A tryptophan, the only one in the binding site, sits on a strand of this target, a GIY-YIG domain-containing protein from Alphaproteobacteria. Helices and loops make up the rest of the site.

Target sequence: MRTFEPTVYVLASHYRGRLYTGVTSDLMARIYQHRDETMQGYTSRRDIKRLVWFETHDDIEVAIAREKTIKRWPRQWKFNVIEEANPDWLDLAEPLGFPPLK

The binder is a 123-residue nanobody, which starts as: EVQLLESGGGEVQPGGSLRLSCAASGFTISDNPMSWYRQAPGKQREWVSTILRSGITMYAESVKGRFTISRDNAKNTLYLQMSSLRAEDTAVYYCATAEIGPYRHVGNITYYWGQGTLVTVKP

Folding the sequences together gives this model.
Amino acid sequence: MRTFEPTVYVLASHYRGRLYTGVTSDLMARIYQHRDETMQGYTSRRDIKRLVWFETHDDIEVAIAREKTIKRWPRQWKFNVIEEANPDWLDLAEPLGFPPLK
Amino acid sequence: EVQLLESGGGEVQPGGSLRLSCAASGFTISDNPMSWYRQAPGKQREWVSTILRSGITMYAESVKGRFTISRDNAKNTLYLQMSSLRAEDTAVYYCATAEIGPYRHVGNITYYWGQGTLVTVKP
């Protein structure tokens, strides 16, 4: 059974919409924060809540460096990596136990 | 090996209460998200509630205020306390967890499910 790990993740507003790249040591807690209407933040104000991609790492410093690299990518490169594993841009938070987004 | 075993289902009158249990083995429930799902005859399986590693709880709108998810980490057991039961709550209830695949693998998620426990709310 997998335990809690450093994770780089990408949120989207919709299919090929606005993207947010982040890094966390607790993906599910972080996704909850992005979706909690009572917490103000960049992704909440722009309705960027759909988890479309994530990548786990052994080391938080490696994950941070990876996140910085991905942030600099052109939009098309982010689309390519997302669609390789998640061609339909499904909300990956649902299989992790989150309710469907509206 | 991951195993999940639900119990506590049965027949109940409308407005009644039941507590479901899910005994977990092969992993530590406090280190993982744990969820309840349900499936009524002829319907798709639907999400009911989740408790995160942090202890944050979430509920489907249809059960909010009536159901409470909790866990006992010493017994490695997940609970669903159900109250104010209605006919539409009749279903087989499943506990579940998800495993995220090895590092550097994108979106690789495996579900583990129990066999389910039947809850029947009489008309």

Every structure and binding outcome here is a computer prediction, not a measurement. Each variant is built from the best design so far, the parent, and compared with it. Numbering runs sequentially along each chain and follows no antibody scheme.

## Variant 1: V106K

Q: The starting nanobody has no reliable placement on the target, so the partners of its CDR3 residue Val106 are unknown. What does V106K do to affinity?

A: Predicted affinity is about unchanged, and the parent stays. The placement remains uncertain, leaving no contacts to interpret.

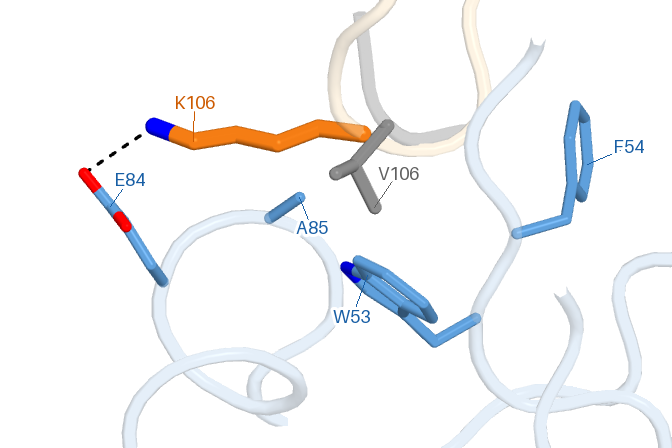
V106K, with the old side chain gray, the new one orange, and target residues Trp53, Phe54, Glu84 and Ala85 blue. Throughout, dashed lines are the polar contacts of just the one model drawn; the text counts only contacts that most of the models share.

## Variant 2: Y103P

Q: Tyr103, also in CDR3, likewise has no assignable partners. What happens to binding with Y103P?

A: Predicted binding improves greatly, and this becomes the parent. The nanobody now settles into place, with Pro103 against the target's Arg2, Glu5, His57 and Asp58. Proline restricts the backbone, so it may hold CDR3 in a shape that fits.

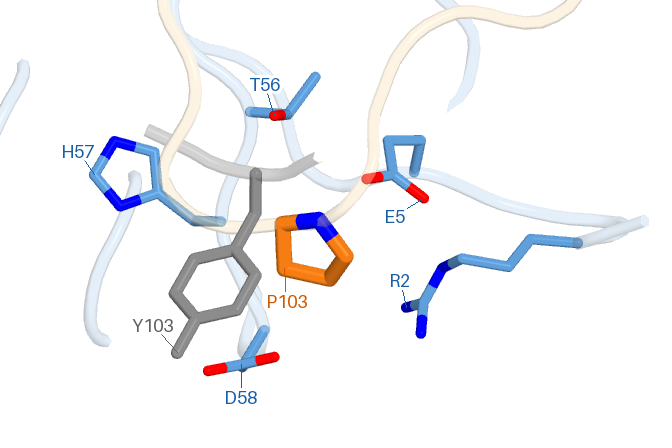
Y103P beside target Arg2, Glu5, Thr56, His57 and Asp58.

## Variant 3: V106A

Q: The binder's Val106 now rests on Trp53 and Glu55 of the target strand. Where does V106A land relative to the parent?

A: Below it, in the prediction. Alanine keeps Trp53 but loses Glu55, and the binder's framework Trp47 lets go of target Gly97. Valine's branched side chain probably covers the strand better than a single methyl group.

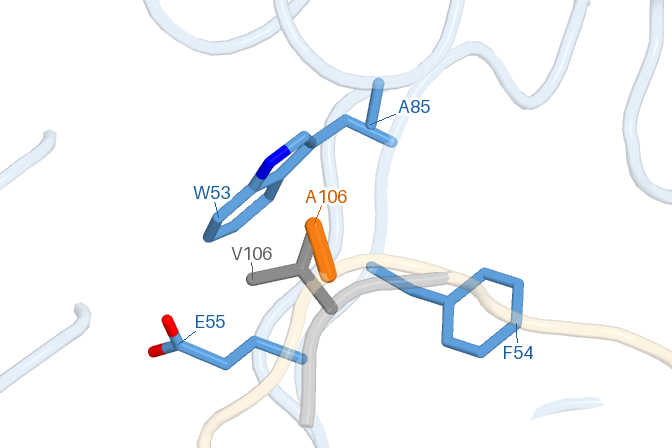
V106A with target Trp53, Phe54, Glu55 and Ala85.

## Variant 4: P33W

Q: Pro33 in CDR1 touches the target's Met28. Does P33W outperform the parent?

A: Yes, it is predicted to bind better, and it is carried forward. Trp33 keeps Met28, reaches target Leu96 and hydrogen-bonds to that residue's backbone. The indole offers both a broad nonpolar face and an NH donor, which likely lets it bridge the two.

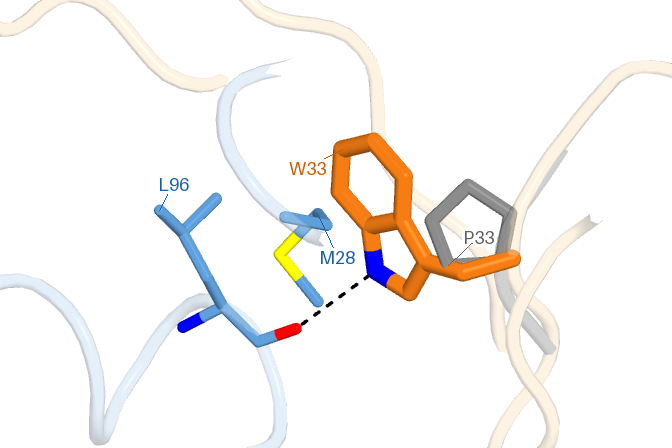
P33W with target Met28 and Leu96.

## Variant 5: R53P

Q: Arg53 in CDR2 lies against the target's Phe4 and forms a salt bridge with its Asp26. Does R53P hurt or help?

A: It hurts predicted binding badly. Proline makes no lasting target contact, and the binder's Trp33 loses its hydrogen bond. The missing charge pair is a likely cause, perhaps with added loop strain.

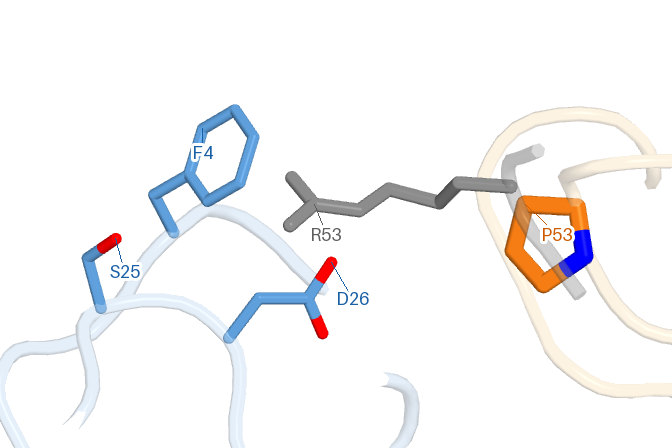
R53P near target Phe4, Ser25 and Asp26.

## Variant 6: Y111V

Q: Tyr111 in CDR3 leans on the target's Pro95 and hydrogen-bonds to its backbone. Does Y111V tend to improve or spoil binding?

A: Seemingly neither, as modelled, so the parent stays. Valine only grazes Pro95, which suggests that the tyrosine's contacts add little overall.

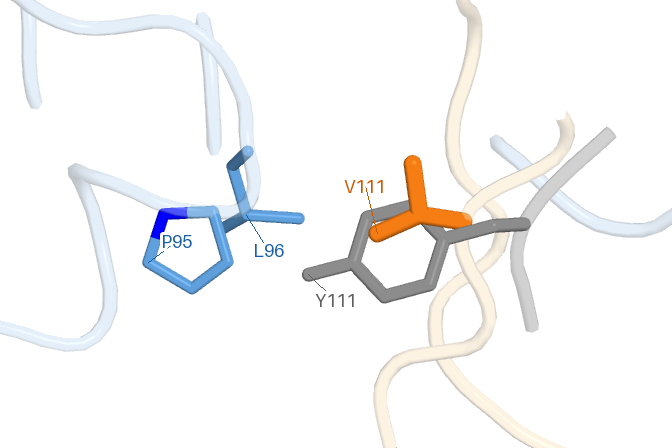
Y111V beside target Pro95 and Leu96.

## Variant 7: F27Y

Q: Phe27 in CDR1 touches the target's Met1. What does F27Y do to affinity?

A: It lowers predicted affinity. Tyrosine still touches Met1, but the binder's Asp31 and Asn32 lose target Thr3 and Met1, respectively. Making room for the hydroxyl may nudge CDR1 out of position.

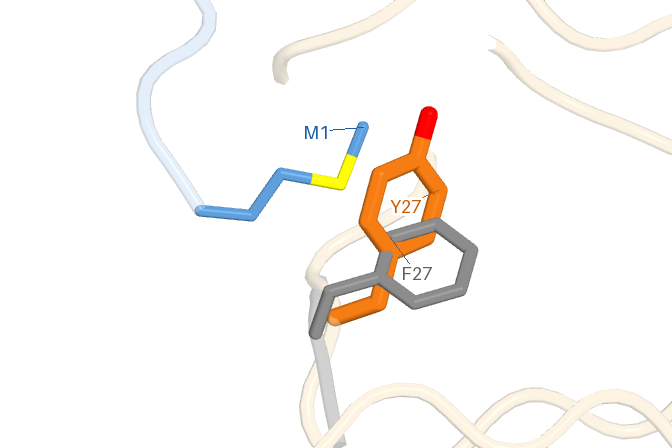
F27Y next to target Met1.

## Variant 8: H105Y

Q: His105 in CDR3 uses its backbone to hydrogen-bond with the target's Thr56, including a main-chain pairing. What happens with H105Y?

A: Modelled binding deteriorates sharply. Tyr105 holds no stable contact with the target. The larger ring may keep the loop's backbone from lining up with the strand.

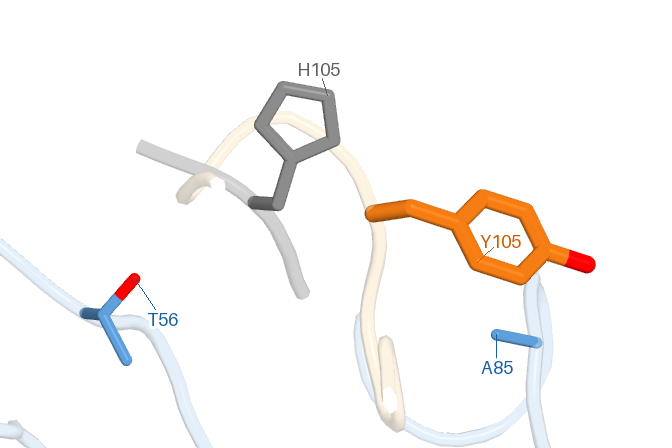
H105Y with target Thr56 and Ala85.

## Variant 9: T97M

Q: Thr97, at the base of CDR3, contacts the target's Met1. Where does T97M land?

A: Below the parent in predicted binding. The contact with Met1 fades, as do hydrogen bonds from the binder's Trp33 and Glu99 to target Leu96 and Arg2, though Trp33 finds target Asp26 instead. The longer side chain may crowd the target's N-terminus.

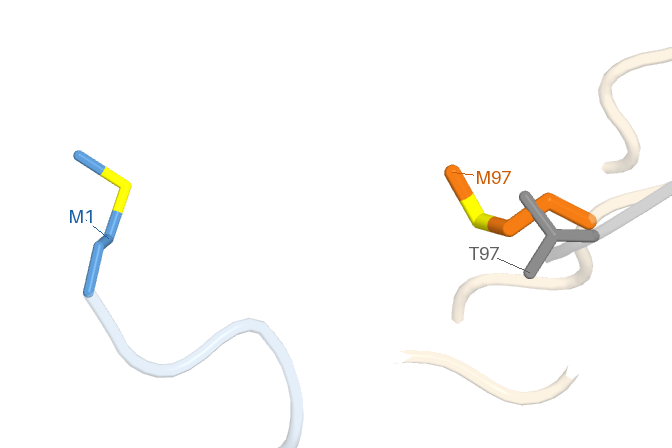
T97M near target Met1.

## Variant 10: R53Y

Q: The binder's Arg53 engages target Phe4 and Asp26. Does R53Y outperform the parent?

A: No, it is predicted to do far worse, and the nanobody can no longer be placed reliably. An aromatic ring might suit Phe4, but it cannot replace the positive charge that Asp26 appears to need.

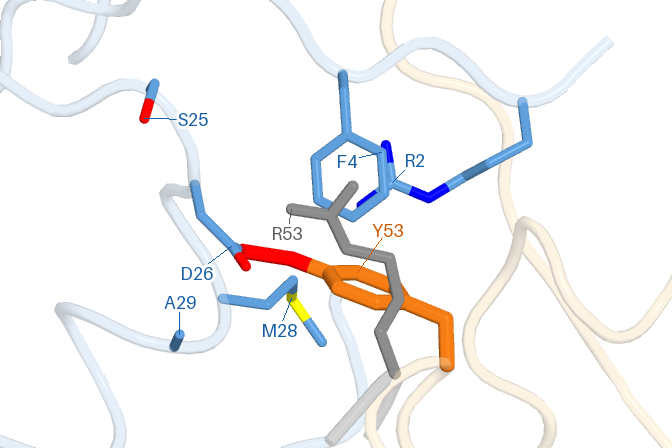
R53Y among target residues including Phe4, Asp26 and Met28.

## Variant 11: H105N

Q: The binder's His105 pairs its backbone with target Thr56. Does H105N, with its smaller polar side chain, hurt or help?

A: It hurts computed binding severely. Asn105 only brushes target Phe54, Glu55 and Thr56, and the binder's Ile109 and Tyr111 lose contacts with target Pro95. With both larger and smaller replacements falling short, histidine's shape may support the loop, though the contacts do not show how.

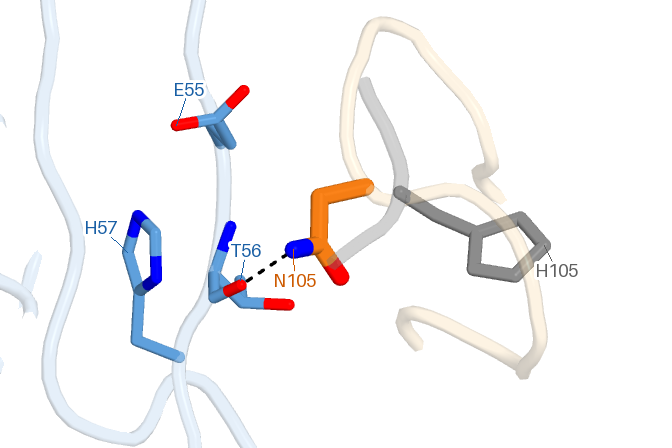
H105N beside target Glu55, Thr56 and His57.

## Variant 12: P103L

Q: In this parent, Pro103 sits against the target's His57 and Asp58. Does P103L tend to improve or spoil binding?

A: It tends to spoil predicted binding. The backbones of binder Leu103 and Gly101 now bond to target Thr56, while His105 loses its bonds there. Without proline's constraint, the loop seems to slip along the strand.

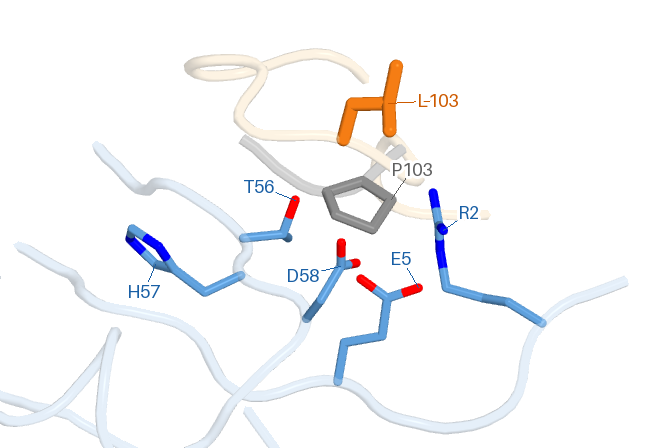
P103L with target Arg2, Glu5, Thr56, His57 and Asp58.

## Variant 13: I56V

Q: Ile56 in CDR2 rests on the target's Tyr32. What does I56V do to affinity?

A: Expected affinity stays about level, and the parent is kept. Valine still reaches Tyr32, so isoleucine's extra carbon looks dispensable.

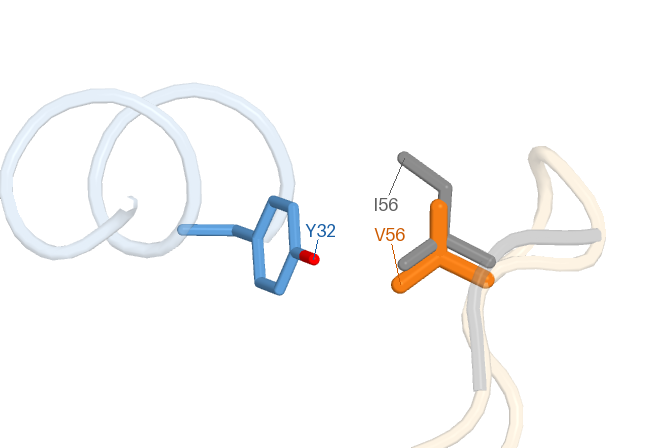
I56V beside target Tyr32.

## Variant 14: M58L and R104G

Q: Met58 in CDR2 contacts the target's Tyr32, Phe98 and Pro99, while Arg104 in CDR3 pairs backbones with target Thr56. What happens with M58L and R104G together?

A: Predicted binding improves, and both mutations enter the parent. Each new residue keeps its predecessor's partners, so the contacts do not explain the gain. Leucine may fit the aromatic patch more snugly, or glycine may ease the turn after the binder's Pro103, but neither can take the credit alone.

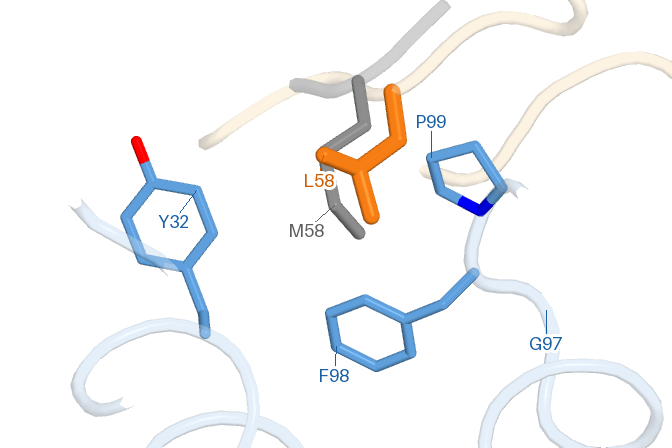
M58L with target Tyr32, Gly97, Phe98 and Pro99.

## Variant 15: W33P

Q: The binder's Trp33 spans target Met28 and Leu96, with a hydrogen bond to the latter's backbone. Where does W33P land relative to the new parent?

A: Below it, as computed. Proline retains only Met28, and new CDR3 contacts with target Phe54 and Pro95 do not make up the difference. This supports a bridging role for tryptophan.

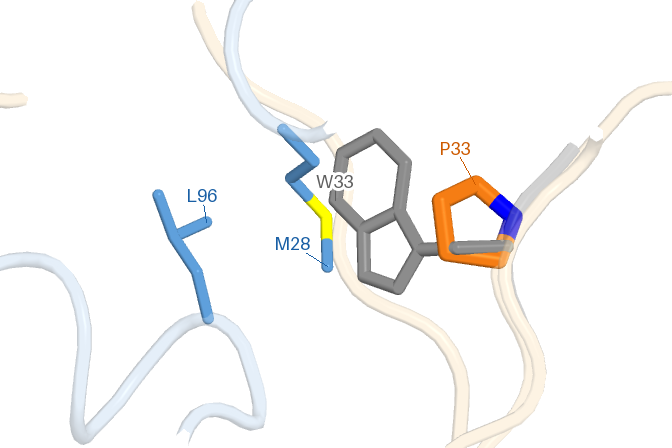
W33P with target Met28 and Leu96.

## Variant 16: R53P and L58M

Q: In CDR2, Arg53 meets target Phe4 and Asp26, and Leu58 meets target Tyr32, Phe98 and Pro99. Does combining R53P with L58M hurt or help?

A: It hurts predicted binding greatly. Pro53 has no salt bridge and scarcely reaches Phe4, while Met58 misses Pro99. Given its earlier result alone, R53P is the likelier cause, although L58M may contribute.

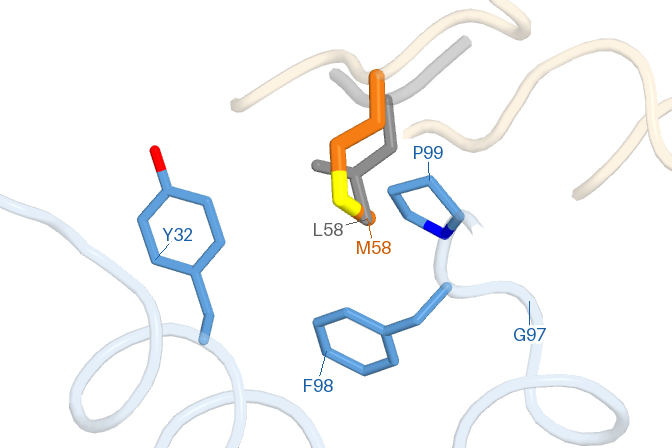
L58M with target Tyr32, Gly97, Phe98 and Pro99.

## Variant 17: W33P and R53P

Q: The binder's Trp33 holds target Met28 and Leu96, and its Arg53 holds target Phe4 and Asp26. Do W33P and R53P together improve or spoil binding?

A: They spoil modelled binding by a wide margin. Pro33 touches Met28 and Leu96, and Pro53 touches target Thr3 and Met28, but the hydrogen bond and salt bridge are gone. The binder's Trp47 also loses target Gly97. Nonpolar contact alone appears to be a poor substitute.

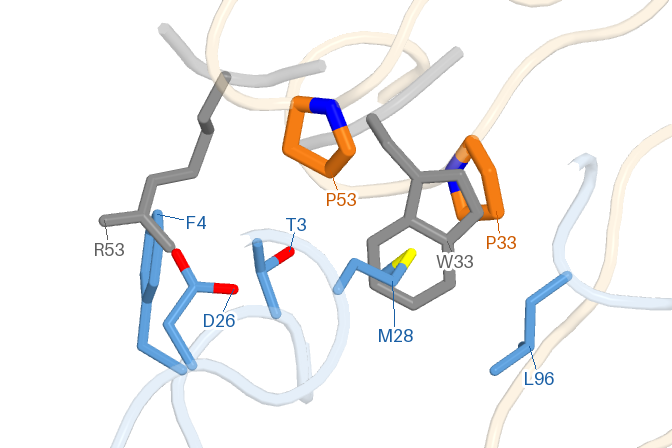
W33P and R53P with target Thr3, Phe4, Asp26, Met28 and Leu96.

## Variant 18: P103L

Q: The binder's Pro103, now followed by glycine, contacts target Arg2, His57 and Asp58. What does P103L do to affinity here?

A: It lowers predicted affinity steeply. Leucine just skims target Thr56, and the binder's Val2, Asn32 and Thr97 all lose target Met1. A flexible neighbor may make proline's rigidity more important.

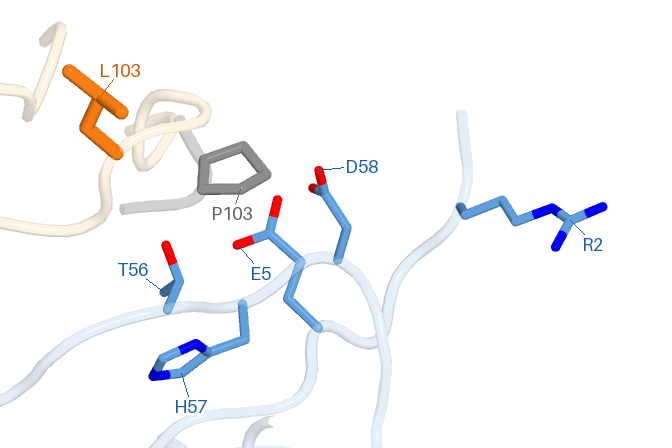
P103L near target Arg2, Glu5, Thr56, His57 and Asp58.

## Variant 19: R53P

Q: The parent's Arg53 still lies on target Phe4 and pairs with Asp26. What happens with R53P alone in this background?

A: Predicted binding deteriorates greatly. This time proline keeps the contact with Phe4, which points to the missing salt bridge as a likely reason for the drop.

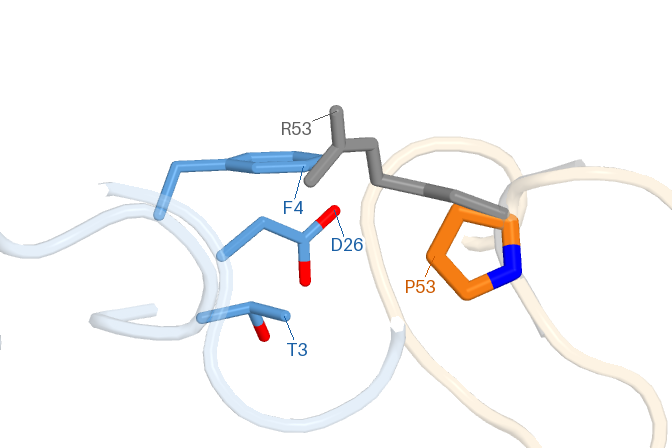
R53P beside target Thr3, Phe4 and Asp26.

## What this target wants

The best design is variant 14, which carries P33W, M58L, Y103P and R104G. It is predicted to bind far better than the start, with a confidently modelled interface.

Its sequence is: EVQLLESGGGEVQPGGSLRLSCAASGFTISDNWMSWYRQAPGKQREWVSTILRSGITLYAESVKGRFTISRDNAKNTLYLQMSSLRAEDTAVYYCATAEIGPPGHVGNITYYWGQGTLVTVKP

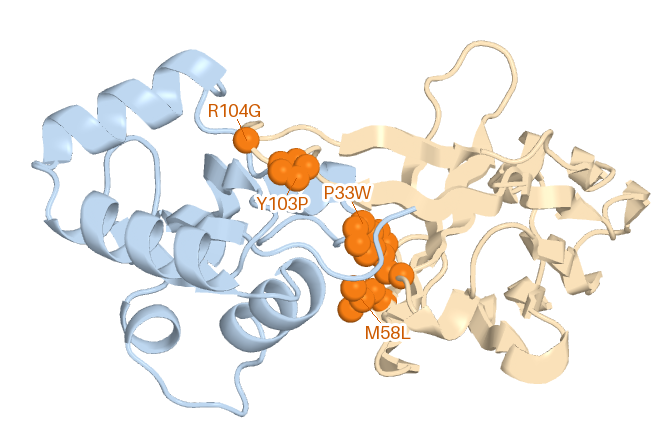
The whole final complex, with the target pale blue, the binder pale orange and the side chains that differ from the start as orange spheres.

The predictions favor a CDR3 shaped to hydrogen-bond its backbone to the target strand at Phe54 and Thr56. On the binder, that means a rigid proline at 103, histidine at 105 and valine in preference to alanine at 106, where it covers the target's Trp53 and Glu55.

Elsewhere, they favor a positively charged arginine at binder position 53, facing target Asp26, and a tryptophan at 33 to span target Met28 and Leu96. The binder's Leu58, on the target's Tyr32, Phe98 and Pro99, is favored together with Gly104. Binder positions 56 and 111 are more forgiving, and each accepts valine.

The predictions argue against removing the charge at binder position 53, loosening the loop at 103, swapping the histidine at 105 for tyrosine or asparagine, and adding bulk at 27 or 97, where the nanobody meets the target's Met1.